The site on this MADF domain-containing protein from Arctia plantaginis posed a mixed chemical problem. Helices rich in arginine and lysine lay beside loops bearing leucine, tyrosine and histidine, so a 93-residue minibinder had to accommodate both positive charge and exposed nonpolar surface. All structures were computer models of the binder with its target, and all binding outcomes were predicted from them, not measured.

Target sequence: MNEELLISLVQKYRELYDLGDPRYHDEQRRMNIWQEIAQILNETPANCKERWKRIRDNYRRAKKLRVTKSGQAATNIKPIRFDKELSFLSPFICNEHNKI

Starting binder: SPAFSIDELIEFLEREPEVLNGIANFFDDNGFDASVQRLLAEVRAQAAGSRPELRAALRAFLRAVENLSPEQRELYDELMAQLRRLREERRRQ

The predicted pose of the binder on its target:
Amino acid sequence: MNEELLISLVQKYRELYDLGDPRYHDEQRRMNIWQEIAQILNETPANCKERWKRIRDNYRRAKKLRVTKSGQAATNIKPIRFDKELSFLSPFICNEHNKI
Amino acid sequence: SPAFSIDELIEFLEREPEVLNGIANFFDDNGFDASVQRLLAEVRAQAAGSRPELRAALRAFLRAVENLSPEQRELYDELMAQLRRLREERRRQ
């Protein structure tokens, strides 16, 4: 499936990633959004959710790795896949408690 | 250090029980196992009930949270911290 399009569609719907959105808790609204994303991508809602989970989890791990490293280890780290496209997630996956 | 004491969490859930739907959605999105999700469902069932029953359900749920994998525990801790910040922002409005 077109992963860049999937990312852009998820970004459009704050209900999928922003706990502060009033409709984050609205299960019917979230189901309707995944059905719409799936129609656009010509995929099942389950496949879209599973792929999104994989993309998000990879990004979270890559960001965490770069926060905990410094010096020479940092210079050898490859660019984060979809870093620009996923930058909207940064406020929701960065935990300041873990930096101390 | 948890974002909420158990008493703070009880008070929060009594005022804003819809938060439990958000927690459930977060758990589903991140693949938390069925045992933890079932204990959360019991908390949801007790949210409109008596405070002693809600407290008992929360204690069982929080014990299960202690046994999460390190990755899932980190996700849970981030969720609770974010919920505390949102509650504080709403109280200022």

The binder initially met the target through helices 2 and 5. Helix 2 faced the target's Tyr24, His25, Arg30 and Arg56, while helix 5 ran past Arg60, Arg61, Lys64 and Leu19.

## Design 1

With E71R and L75F, the design ranked lower than the start. Binder Glu71 had formed a salt bridge with target Arg61, and binder Leu75 had rested against target Arg60. The variant could not be placed reliably. Arginine facing arginine may have been repulsive, though the bulkier phenylalanine could also have contributed.

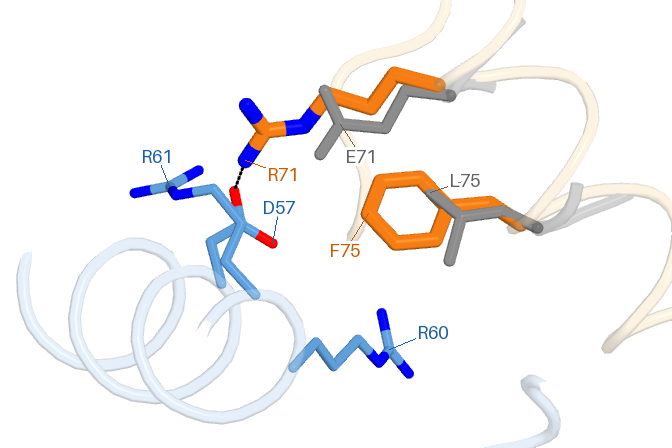
E71R and L75F near target Asp57, Arg60 and Arg61, with old side chains gray, new ones orange and target residues blue. These views use one predicted model apiece and draw its polar contacts as dashes; a bond that most other predictions lack is treated as absent in the text.

## Design 2

N21H, E74Q, L79F and Q82L made a far poorer predicted binder. Binder Asn21 had touched target His25, Glu74 had paired with target Lys64, and Leu79 and Gln82 had lain against target Leu19. No dependable complex emerged. Lost charge pairing and crowding around Leu19 were both possible causes.

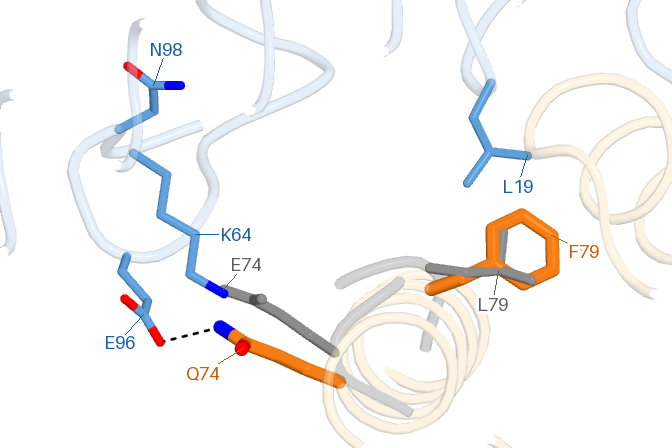
E74Q and L79F with target Leu19, Lys64, Glu96 and Asn98.

## Design 3

Together, N25D, E78K, L83Q and L86R were expected to hurt binding. Binder Asn25 had hydrogen-bonded to the backbone of target Tyr24, while Glu78 had only grazed the target. The binder's Leu83 and Leu86 had covered target Leu19, so polar replacements may have weakened a hydrophobic patch, but the new arrangement was too uncertain to tell. The start remained the running best.

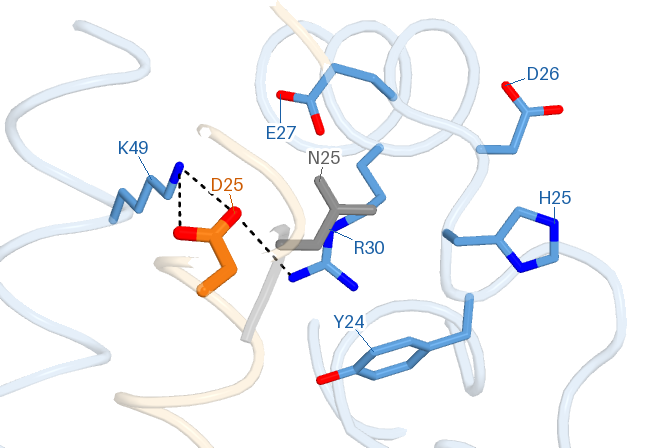
N25D among target Tyr24, His25, Glu27 and Arg30.

## Design 4

The design carrying F26Y, Y76F, E78D and M80Q ranked higher and became the running best. Binder position 26 still just brushed target Tyr24, and positions 76 and 80 made no lasting contact before or after. The shorter Asp78 remained lightly in touch with target Ile93 and Asn95. Elsewhere, the backbone of binder Gly22 gained a hydrogen bond to target His25. These modest differences did not identify which mutation mattered.

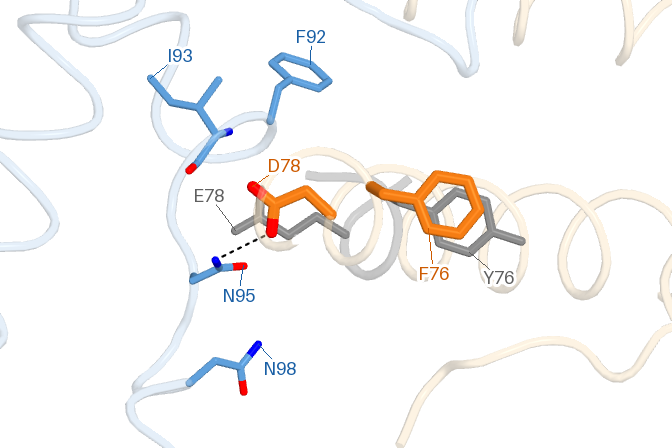
E78D and Y76F with target Phe92, Ile93, Asn95 and Asn98.

## Design 5

L86V alone was expected to help binding, and it was carried forward. In the running best, binder Leu86 had skimmed target Leu19, Gly20 and His25; valine skimmed only Leu19 and Gly20. A compact nonpolar side chain may have suited this edge of the interface, although no new contact explained the gain.

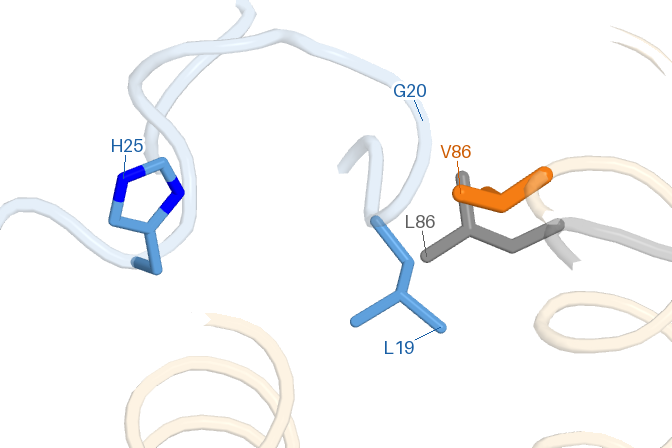
L86V beside target Leu19, Gly20 and His25.

## Design 6

E18T with N25H gave a better predicted binder and a new running best. Binder position 18 lost its contact with target His25. At binder position 25, histidine gave up asparagine's hydrogen bond to the target Tyr24 backbone and formed one with target Arg30, while still lying against both residues. A neutral imidazole can accept a hydrogen bond from arginine and also offers a flat packing surface.

Nearby, binder Asp29 exchanged its links to target Tyr24 and Arg30 for salt bridges with Lys53 and Arg56, and binder Asn30 gained a hydrogen bond to target Arg60. This reorganization plausibly drove the gain, though neither mutation was tested alone.

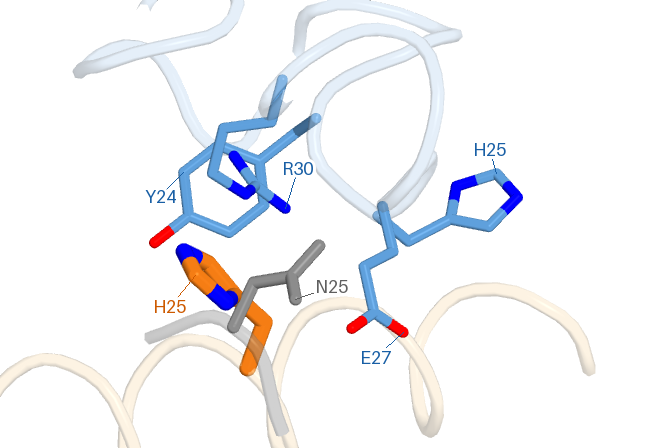
N25H with target Tyr24, His25, Glu27 and Arg30.

## Design 7

G22Y ranked far lower than the running best. Binder Gly22 had sat just within reach of target Leu19, Tyr24 and His25, and tyrosine pressed against them all. The binder shifted and picked up other contacts along that loop, but Asp29 lost its salt bridges to target Lys53 and Arg56, and Asn30 lost its hydrogen bond to Arg56. The ring seemed to act as a wedge where glycine had allowed a close approach.

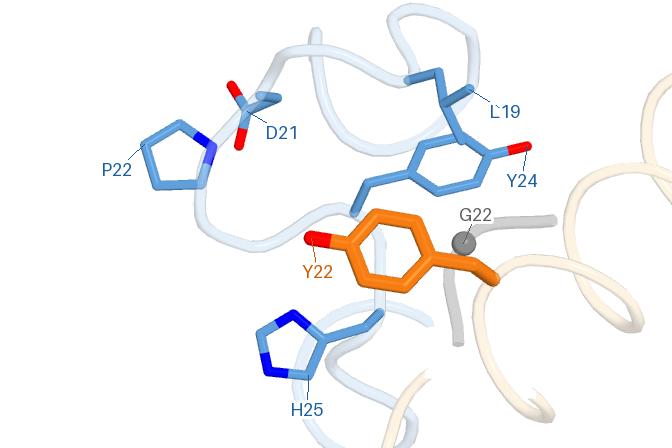
G22Y near target Leu19, Tyr24 and His25.

## Design 8

D78Q was expected to hurt binding. In the running best, binder Asp78 had formed salt bridges with target Arg60 and Lys64, touched Ile93 and Cys94, and hydrogen-bonded to the Cys94 backbone. Glutamine kept contact with Ile93 and hydrogen-bonded to Arg60, but a neutral amide cannot form salt bridges. Binder Glu74 paired with target Lys64 instead, while the links from Asn30 to target Arg56 and from Glu71 to target Arg61 disappeared. This single mutation suggested that a short acid fitted the basic patch better.

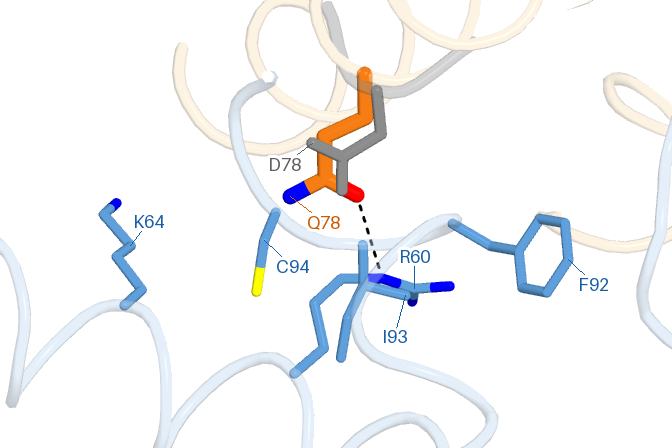
D78Q with target Arg60, Lys64, Ile93 and Cys94.

## Design 9

The combination of E71K, D78S, L83A and R90Y was a much poorer predicted binder. It removed binder acids that had paired with target Arg60, Arg61 and Lys64, and trimmed a leucine that had met target Leu19. Binder Arg90 had been marginal, near target Gly20. The model settled on no trustworthy binding mode, perhaps because charge pairing and packing were reduced together.

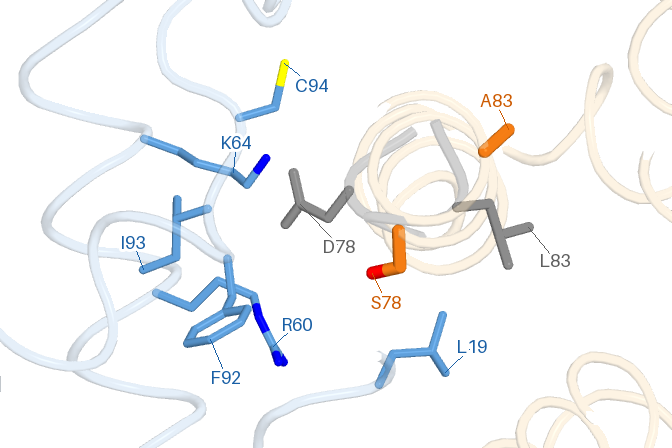
D78S and L83A, overlaid on the earlier design's pose, with target Leu19, Arg60, Lys64 and Ile93.

## Design 10

I23T, D78E, L79F and V86I ranked far lower. Binder Phe79 and Ile86 both contacted target Leu19, while Thr23 lost isoleucine's faint contact with it. Glu78 kept aspartate's charge but lay against target Asn95, away from Arg60 and Lys64. The binder had moved, gaining a salt bridge from Asp28 to target Lys49 but losing interactions with target Lys53, Arg56 and Arg61. Extra length at position 78 or extra bulk near Leu19 may have displaced it.

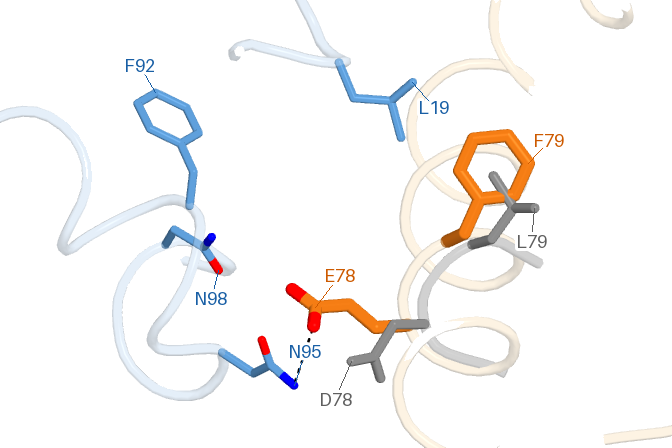
D78E and L79F, with the old binder overlaid on the new pose, near target Leu19, Phe92, Asn95 and Asn98.

## Design 11

N30D, R73W, E74R and Q82E were expected to hurt binding severely. Binder Asn30 had hydrogen-bonded to target Arg56 and Arg60, Glu74 had touched target Lys64, and Gln82 had met target Leu19 and Phe92; Arg73 had no regular partner. The variant's placement was unresolved. Arginine near a lysine, or a carboxylate against nonpolar residues, could each have been costly.

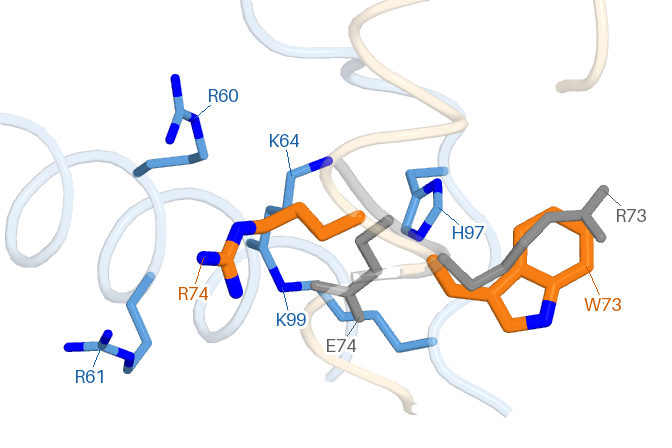
E74R and R73W, overlaid on the earlier design's pose, with target Arg60, Arg61 and Lys64.

## Design 12

A far poorer predicted binder came from E74R with R85E. Binder position 74 left target Lys64 and only grazed Asn95 and Asn98. Binder Arg85 had donated a hydrogen bond to the backbone of target Pro91, which a carboxylate cannot do, and Glu85 found no stable partner. The binder adopted a different orientation, and either charge reversal could have been responsible.

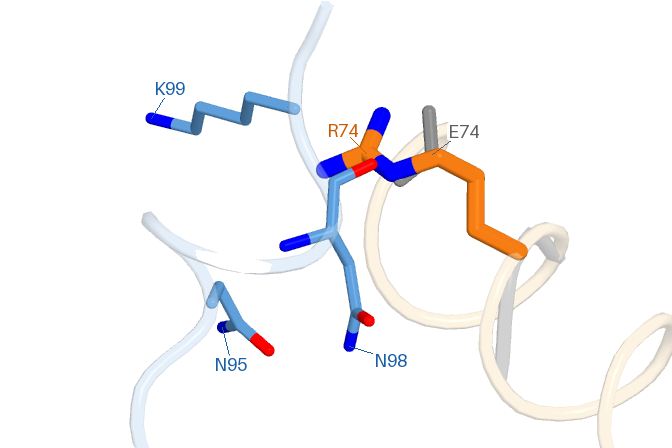
E74R, with the old binder overlaid on the new pose, near target Asn95, Asn98 and Lys99.

## Design 13

With I23F, H25F, E74D and L75W, the design ranked much lower. Phenylalanine could not reproduce binder His25's hydrogen bond to target Arg30. Larger rings also replaced binder Ile23, near target Leu19, and Leu75, against target Arg60, while the acid beside target Lys64 was shortened. With no credible complex to inspect, crowding and lost hydrogen bonding remained only possible explanations.

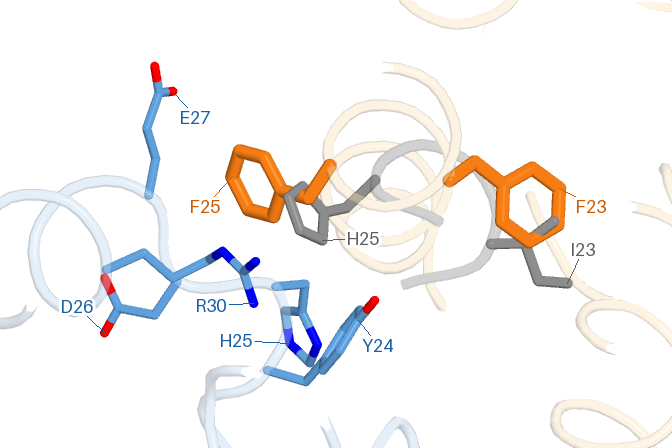
H25F and I23F with target Tyr24, His25 and Arg30.

## Design 14

H25Y and R85Q together were expected to hurt binding greatly. Binder Tyr25 retained the packing against target Tyr24 and Arg30 and the hydrogen bond to Arg30, and added contact with target His25. The shorter Gln85, however, scarcely reached target Pro91 and lost the backbone hydrogen bond. Binder Glu71 also parted from target Arg61. The visible losses lay on helix 5, though the larger ring on helix 2 could have contributed indirectly.

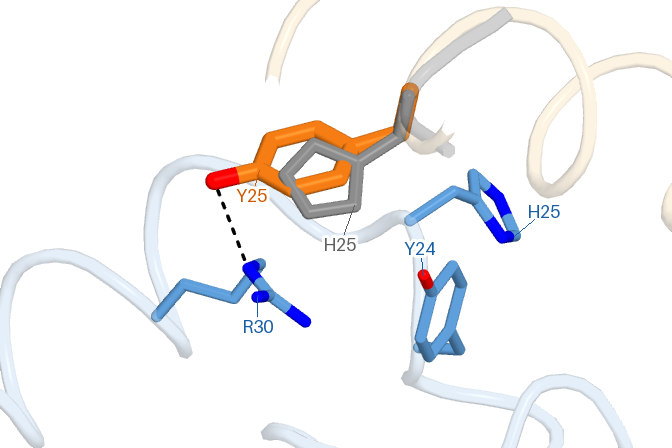
H25Y with target Tyr24, His25 and Arg30.

## Design 15

S5T, N21D, E53A and R63E yielded a better predicted binder, which became the running best. Binder Asp21 lay against target His25 as asparagine had, and binder Thr18 now touched that histidine too. Positions 5, 53 and 63 had no persistent target contacts in either design. The binder's more negative overall charge may have suited the basic site, but the contacts explained little.

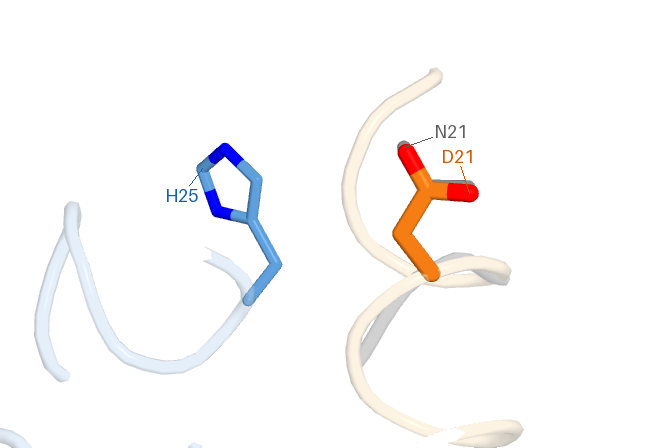
N21D beside target His25.

## Design 16

T18Y, D21H, H25Y and D29W ranked far below the running best. The new rings at binder positions 18 and 21 still met target His25, but Tyr25 made no hydrogen bond to target Arg30. Trp29 rested against target Lys49, abandoning aspartate's salt bridges with Lys53 and Arg56 and its backbone hydrogen bond to Arg56. Binder Asp78 gained a salt bridge to target Arg60, apparently too little to offset the polar losses on helix 2.

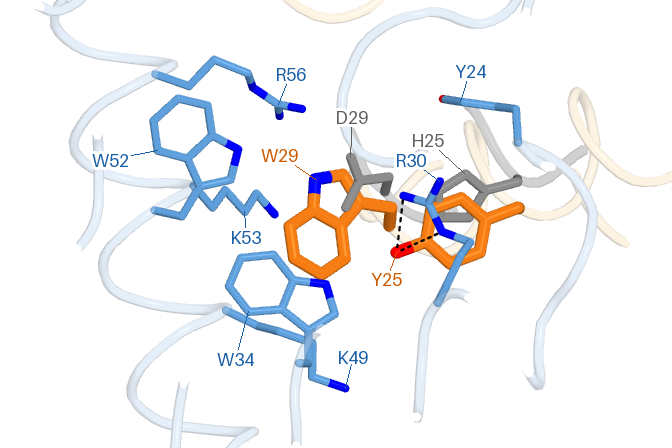
H25Y and D29W with target Tyr24, Arg30, Lys49, Lys53 and Arg56.

## Design 17

The mutations S1F, Y26M, D78L and Q82L produced a much poorer predicted binder. Binder Ser1 and Tyr26 had been peripheral, near target Ile100 and Tyr24. Leucine could in principle have continued Asp78's contact with target Ile93 and Gln82's with Leu19 and Phe92, but not Asp78's salt bridge to Lys64. That loss was a plausible cause, though the complex could not be modeled with confidence.

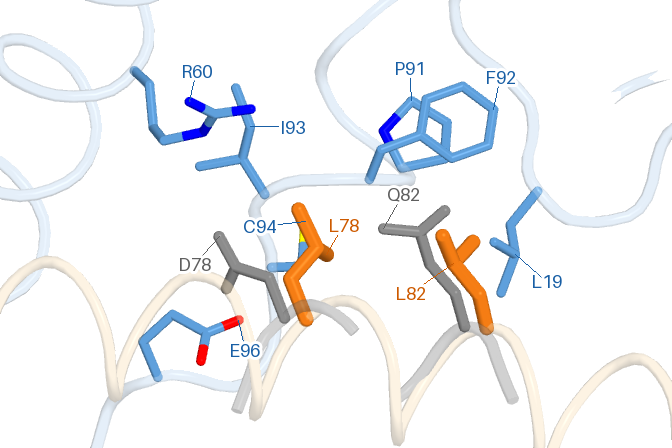
D78L and Q82L, overlaid on the earlier design's pose, with target Leu19, Arg60, Phe92 and Ile93.

## Design 18

D29E, R73M, E74K and D77E ranked lower. The longer binder Glu29 kept a salt bridge with target Arg56 but lost Lys53 and the backbone hydrogen bond. Binder Lys74 lay against target Lys64, bringing like charges together, while positions 73 and 77 stayed out of regular contact. Binder Gln82 gained a hydrogen bond to the target Leu19 backbone, but Glu71 lost target Arg61. Weaker charge pairing was a reasonable explanation.

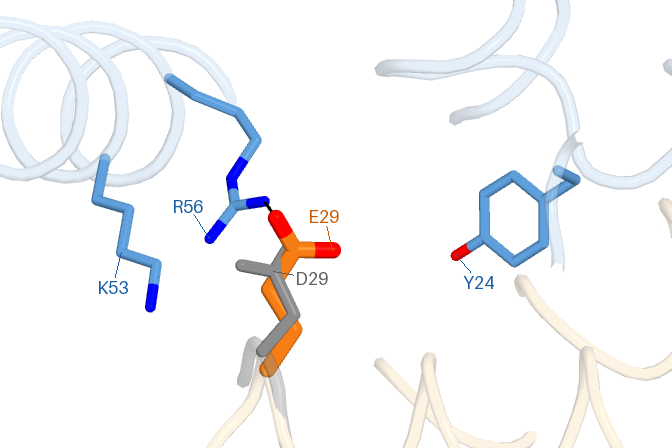
D29E with target Tyr24, Lys53 and Arg56.

## The final design

Design 15 was the best overall, ranking far higher than the start, with a confidently predicted interface. It carried S5T, E18T, N21D, N25H, F26Y, E53A, R63E, Y76F, E78D, M80Q and L86V.

Final binder: SPAFTIDELIEFLEREPTVLDGIAHYFDDNGFDASVQRLLAEVRAQAAGSRPALRAALRAFLEAVENLSPEQRELFDDLQAQLRRVREERRRQ

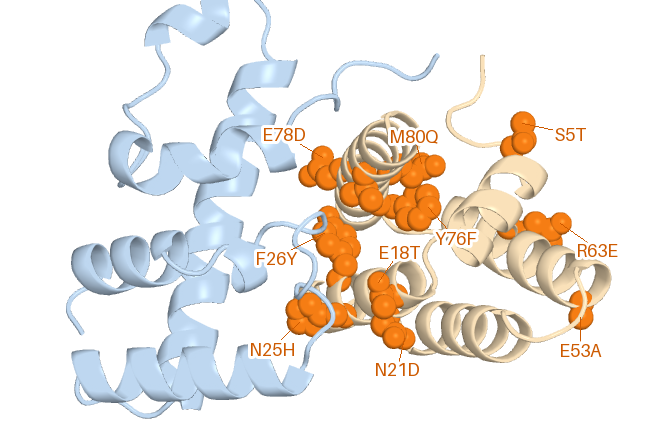
The whole final complex, with the target pale blue, the binder pale orange and side chains that differ from the start as orange spheres.

## What the target wanted

The predictions favored precisely placed acids along the target's basic helices: binder Asp29 against Lys53 and Arg56, Glu71 against Arg61, and Asp78 against Lys64. Binder Asn30 extended this network by hydrogen-bonding to target Arg56 and Arg60, with Leu75 lying against Arg60. Charge alone seemed insufficient, since designs that lengthened Asp29 or Asp78 to glutamate ranked lower.

Around the target's Leu19, the models favored leucines at binder positions 79 and 83, a glutamine at 82 that also reached target Phe92, and a compact valine at 86. Binder Arg85 supplied a long hydrogen-bond donor for the target Pro91 backbone. On helix 2, the favored arrangement placed binder His25 against target Tyr24 and Arg30, Thr18 and Asp21 beside target His25, and glycine at position 22.

The predictions disfavored a bulky ring at binder position 22 and glutamine in place of Asp78, each shown by a single mutation. Less certainly, because these mutations came in groups, they argued against positive charge at 71 or 74, larger rings at 25, 75 or 79, and replacement of Arg85. Added contact was repeatedly of little predicted value when the salt bridges were lost.